User: How can a minibinder cover a site that mixes exposed hydrocarbon with both acidic and basic side chains? The target is UniProt protein Q56419.

Target sequence: MEGRTLEEVQEEVFKRHGVLVPKKELEDLAKALEEAGLLLTEKVEARLKEEEEKLKRERPMRLAGLSYPEGEREARAFLEAFRASYPGEGEEARVLLMPHLEPSRVPEVYGAALAALEKTPPPERIYLVGVAHRPLKEKAAALPVPFQTPFGPALPDLPALQALDALLPFELFNTPLAFREEHSLELPLFFLKGRFPEARVLPLLVARRSPELGEALKVVLRDFPGLLVLAVDLSHVGPRFGDTPLTRTLAEEARRRDLGFLERLAEGEPEAALAFLGANPTRIDGVEVVASLLPLLRERKGKVLAHRLDLEAPTLSAVGAGTLVL

Starting binder: SMEEKIRELAEKLAKLAQELAELVAQGADPEEIEKLLEEFIRVVLELYELTKEMNNPEAEYWLEMTIELVWEFLDAFQEGNVEDAVEKLMYIAEAAAFLAEALS

Folding the sequences together gives this model.
Amino acid sequence: MEGRTLEEVQEEVFKRHGVLVPKKELEDLAKALEEAGLLLTEKVEARLKEEEEKLKRERPMRLAGLSYPEGEREARAFLEAFRASYPGEGEEARVLLMPHLEPSRVPEVYGAALAALEKTPPPERIYLVGVAHRPLKEKAAALPVPFQTPFGPALPDLPALQALDALLPFELFNTPLAFREEHSLELPLFFLKGRFPEARVLPLLVARRSPELGEALKVVLRDFPGLLVLAVDLSHVGPRFGDTPLTRTLAEEARRRDLGFLERLAEGEPEAALAFLGANPTRIDGVEVVASLLPLLRERKGKVLAHRLDLEAPTLSAVGAGTLVL
Amino acid sequence: SMEEKIRELAEKLAKLAQELAELVAQGADPEEIEKLLEEFIRVVLELYELTKEMNNPEAEYWLEMTIELVWEFLDAFQEGNVEDAVEKLMYIAEAAAFLAEALS
């Protein structure tokens, strides 16, 4: 296996991952980057610095008109349509696990989350915990500013955020730019703000397992009760994620693993849920969030309301999404 | 060992990402940029093959982030959004550096 040529590696990955990186595309990319290198790097850096200054005051919508409607009236109709895609009834949630995958790909999974929210008394605040898709300076971060939505701004719960920051061995407000494009907060927040317009929000990102975050949140939740939302996707399988091409058998295995994980969480056994995943080829976004929040998940029993393994045919890949109430 | 191989590739990836960013900033010769891109892609592809070979959750996290950012970089380029592609390259360099640190 050592000493493989670049062509041999590229051919093997193409067969396994569905990615084509032909030499012409490499040449075109090199030319585009060379043209960009004139002054474009300085332009990008200046733009990021300007956006960082804006993020000190508010987090604007990035996905309005793309993943959900920009106008309030249309946004409410959108919520109703998603609720209708799930014919079942929800259950009251103290903890809600929901996806952050593109909503149109898994409408009934988001509909199940809305059904759970219908049964949930309006909380004073929502602890919204997403997955960082950009590097964080620390294991976790928050952004203590209003997040814009079609339903108006989701206001931060500053006292609860400050209490959380004081309990952590690192500065919680550490990487504003990581929130700029973070869909794992924006997509769930649209649904949460639409259902609970008066709730304040603690927008949190996890990059790496942080037992300190879970312990601190346990303390903060006693003084500042609210709804805990884990905004996570499930299995990532296939070539897009460094795995073999998706087959029917692999899809069935991924579905079973997602459900086995969720069912163990529903039994109040988060350590068993993590152990069940073991040495698997399947990646689950939720692992770092679940592993960070163990003190909040132990002994909480609940129910899996929905699951879908969303197939991405062009890449022979799939992503799992689920709704779990605890 | 497999872990030592992964660590060496991660260090190389971090260095290649930094060198690529520097060459772009300097307006270097397209042939020099192309050569680094080919090596960068080769290292990424080899790391794909090794994604589950070690029990190091922090390193696995950074590798998976790096892989996803490479996809975003390619998508931005395919869409003709060169400015976004350069931004993604800057994030790739940062993620690769964290990967190398996690394996040190």

Expert: It has to bury the nonpolar patches while leaving charged groups either water or a partner. Every structure and binding effect here is computed rather than measured.

User: What happens with binder substitutions T51->D and K52->R?

Expert: In this loop, T51 grazes target G242, and K52 grazes target P281 and R283. Predicted binding is greatly improved, and both substitutions enter the running best. D51 has no lasting contact, but R52 hydrogen-bonds to the target's F241 backbone, forms a salt bridge with its D243, and lies against its R283 despite their shared charge. Arginine's broad guanidinium group may explain the gain, though neither substitution is tested alone.

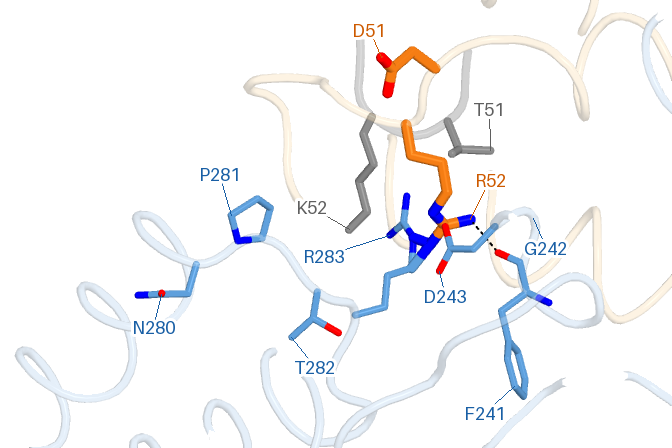
T51->D and K52->R near target F241, D243 and R283, with old side chains gray, new ones orange and target residues blue. Each close-up shows one of several predicted models, with close polar atoms joined by dashes; the text goes by what most predictions agree on, which may be fewer bonds.

User: And E64->Q in helix 3?

Expert: Binder E64 forms a salt bridge with target R283. The design probably underperforms in silico and is set aside. Q64 only skims target H236 and T282, so losing the charge pair may be costly in this background.

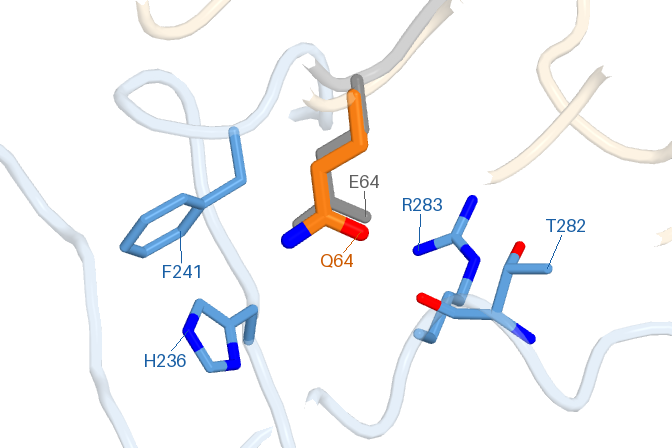
E64->Q beside target H236, T282 and R283.

User: What about L45->I with A97->E?

Expert: L45, in binder helix 2, rests against target Q10 and V13, while A97, in helix 4, has no stable partner. Predicted binding is sharply reduced, and neither is kept. No reliable bound arrangement emerges. Isoleucine's branching near the backbone or the added charge could be responsible.

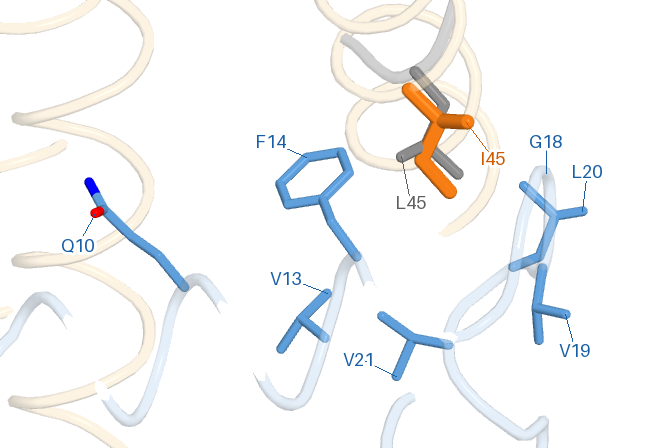
L45->I with target Q10, V13 and their neighbors.

User: How does I33->L fare?

Expert: I33, in binder helix 2, sits against target A30 and E34. Predicted binding is essentially unchanged, so isoleucine stays. L33 merely brushes target A30, suggesting that this spot tolerates looser packing.

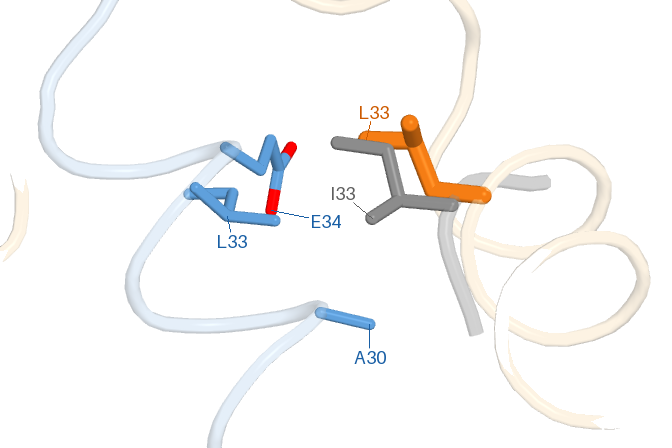
I33->L near target A30, L33 and E34.

User: What does F98->R do?

Expert: F98, in binder helix 4, lies on target P135. Predicted binding is probably reduced, and the running best stands. R98 hydrogen-bonds to the target's L136 backbone, which may not repay the loss of an aromatic ring against proline.

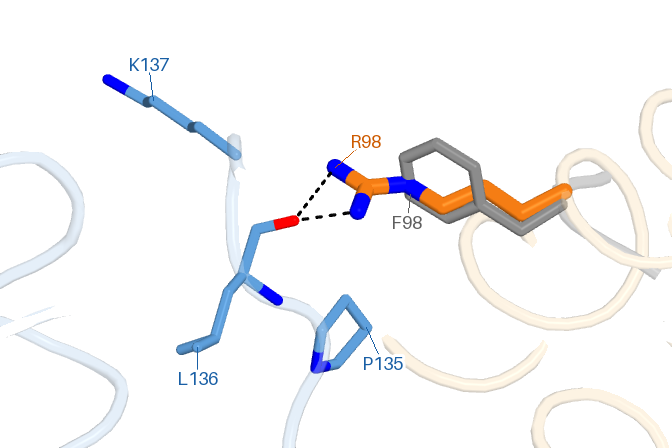
F98->R beside target P135, L136 and K137.

User: And E83->D in the same helix?

Expert: Binder E83 touches target L40 and V44 and pairs with target K43 and R47. The design performs about equally in silico and is not adopted. The shorter D83 retains the bridge to target K43 and contact with V44, which appears sufficient.

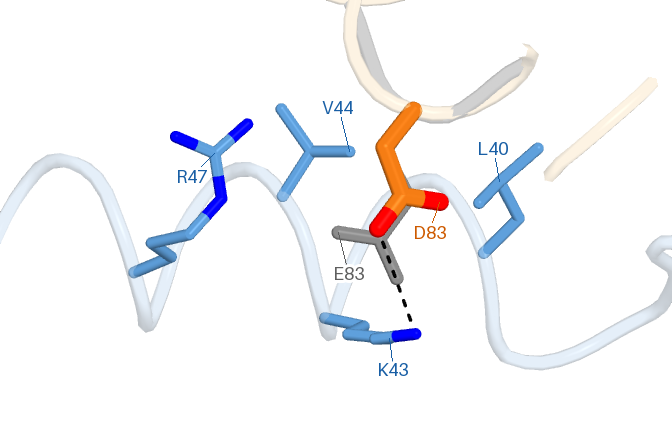
E83->D among target L40, K43, V44 and R47.

User: What if V24->A, A25->G, Q78->R and F98->R come together?

Expert: In binder helix 1, V24 contacts target L33, G37 and L40, and A25 contacts target T41. Binder Q78, in helix 3, grazes target E25, and F98 covers target P135. This design outperforms the running best in silico, so all four carry forward.

A24 makes only light contact, while the G25 backbone hydrogen-bonds with target L39 and T41, perhaps because smaller residues let the helix approach. R78 forms a salt bridge with target E25. R98 again reaches the target's L136 backbone, though near its positive R208. No single substitution can take the credit.

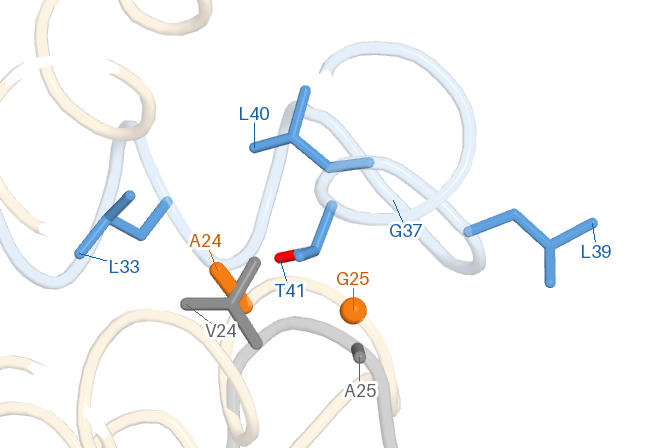
V24->A and A25->G near target L33, L39, L40 and T41.

User: How about Q26->D with L74->M?

Expert: Binder loop residue Q26 lightly touches target L38, as L74 in helix 3 does target V21. Predicted binding is about the same, and neither is retained. Both contacts stay faint, with M74 also brushing target E25, so probably little extra surface is buried.

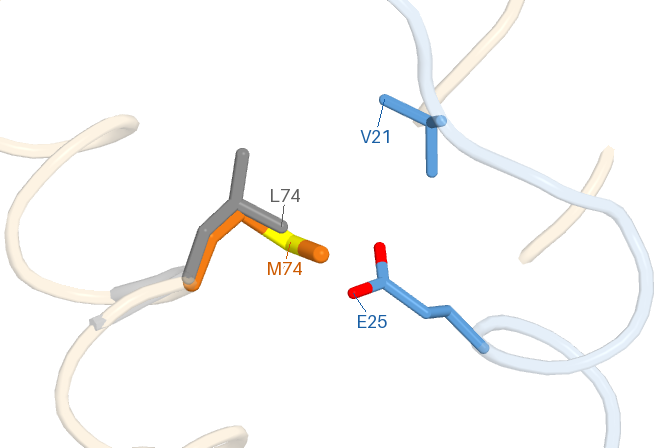
L74->M beside target V21 and E25.

User: And L36->K with E64->Q?

Expert: L36, in binder helix 2, has no persistent target contact, and E64 still pairs with target R283. Predicted binding is improved, making this the running best. K36 finds no steady partner either, Q64 skims target F241 and R283, and binder P57 now meets target R209. These contacts do not readily explain the gain. Since E64->Q alone is probably unfavorable, K36 may be helping, but the background has also changed.

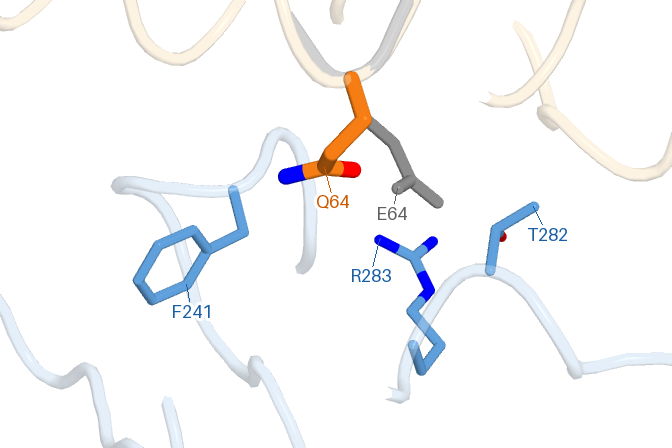
E64->Q near target F241, T282 and R283.

User: What comes of M54->K?

Expert: Binder loop residue M54 does not consistently reach the target. The design underperforms in silico, so methionine remains. K54 meets target A279 and N280 but brings positive charge near target R283. Repulsion is a plausible cause, along with hydrogen bonds lost at binder G25, Y61 and W71.

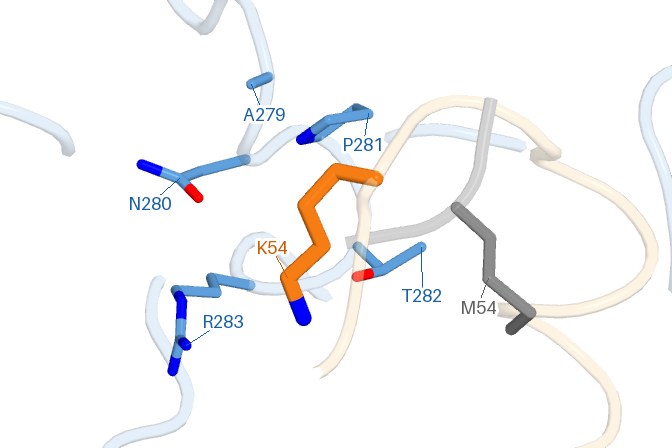
M54->K beside target A279, N280 and R283.

User: What about E34->K and V82->T?

Expert: E34, in binder helix 2, lies against target A30 and the similarly charged E27. V82, in helix 4, contacts target L33. Predicted binding is effectively unchanged, and both are dropped. K34 grazes target A30, and T82 grazes target A32, L33, A36 and L40. Relief of repulsion may be offset by looser packing.

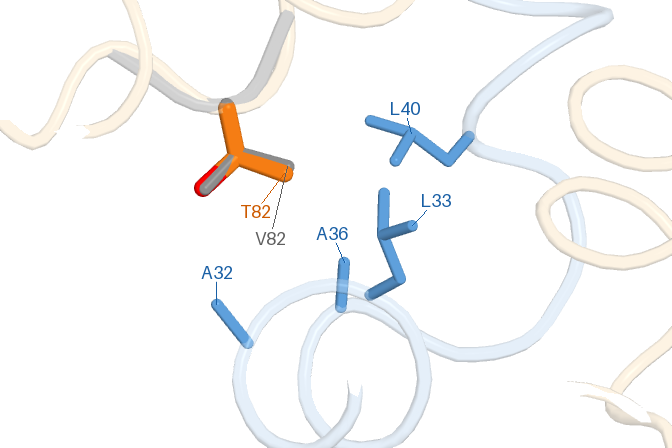
V82->T among target A32, L33, A36 and L40.

User: And E60->D with L74->M?

Expert: In binder helix 3, E60 rests on target T282, and L74 just reaches target V21. The design roughly matches the running best in silico without replacing it. D60 loses its contact and M74 only skims target V21 and E25, suggesting that both positions are peripheral.

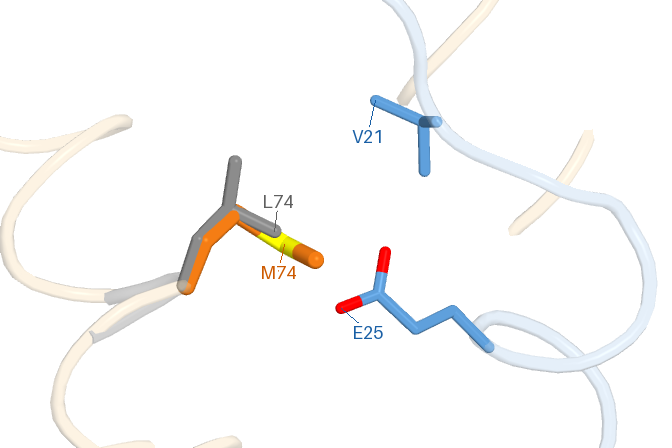
L74->M with target V21 and E25.

User: How does E94->V fare?

Expert: E94, in binder helix 4, lies against target P135. Predicted binding is greatly reduced, so glutamate stays. The binder can no longer be placed reliably, leaving the new contacts unknown. Valine is shorter, uncharged and less suited to helices, any of which might matter.

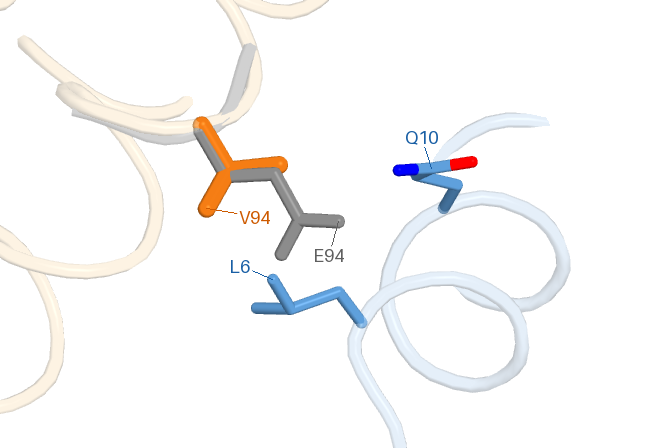
E94->V with target L6 and Q10, the old binder superimposed on the new pose.

User: What happens with A28->S?

Expert: Binder loop residue A28 brushes target E34. The design underperforms in silico and is discarded. S28 has no regular partner, and binder G25 loses its backbone hydrogen bond to target L39. Serine may shift the loop and its adjoining helices.

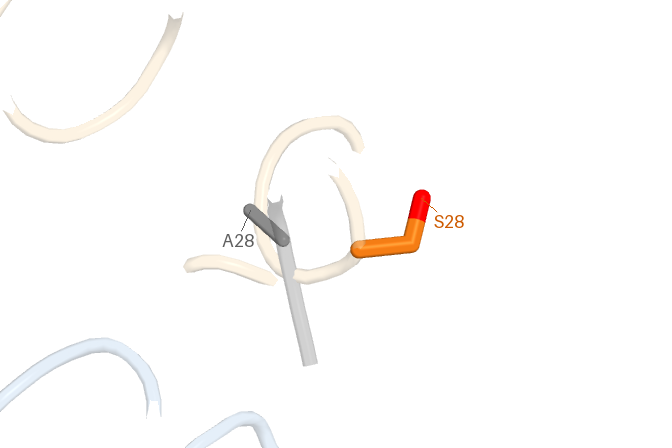
A28->S, with no target residue near enough to draw.

User: Which design is best overall?

Expert: The one carrying V24->A, A25->G, L36->K, T51->D, K52->R, E64->Q, Q78->R and F98->R, which far outperforms the starting binder in silico.

Its sequence: SMEEKIRELAEKLAKLAQELAELAGQGADPEEIEKKLEEFIRVVLELYELDREMNNPEAEYWLQMTIELVWEFLDAFREGNVEDAVEKLMYIAEAAARLAEALS

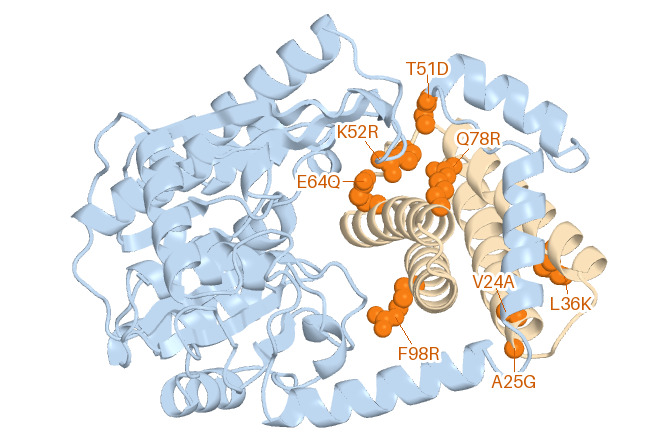
The final complex, with the target pale blue, the binder pale orange and side chains that differ from the start as orange spheres.

User: So what does this target want from a binder?

Expert: The predictions favor nonpolar packing bordered by complementary charges. Aliphatic binder residues I33, L37, I41 and L45 cover the target's early helices. Binder W62, M65 and Y91 surround target P135, with E94 alongside, while the aromatic Y48, Y61 and W71 add hydrogen bonds to the target backbone. Acidic binder residues E58, E72, D75, E83 and E87 meet target R208, R134, R240, K43 and R180, respectively. Most of these roles rest on modelled contacts alone.

As parts of combined substitutions, the predictions also favor small residues at binder positions 24 and 25, arginine at 52 near the target's F241 backbone, and arginine at 78 opposite its E25. Conservative changes at binder positions 33, 60, 74 and 83 make little difference. The predictions favor avoiding valine at 94, L45->I together with A97->E, lysine at 54 and serine at 28.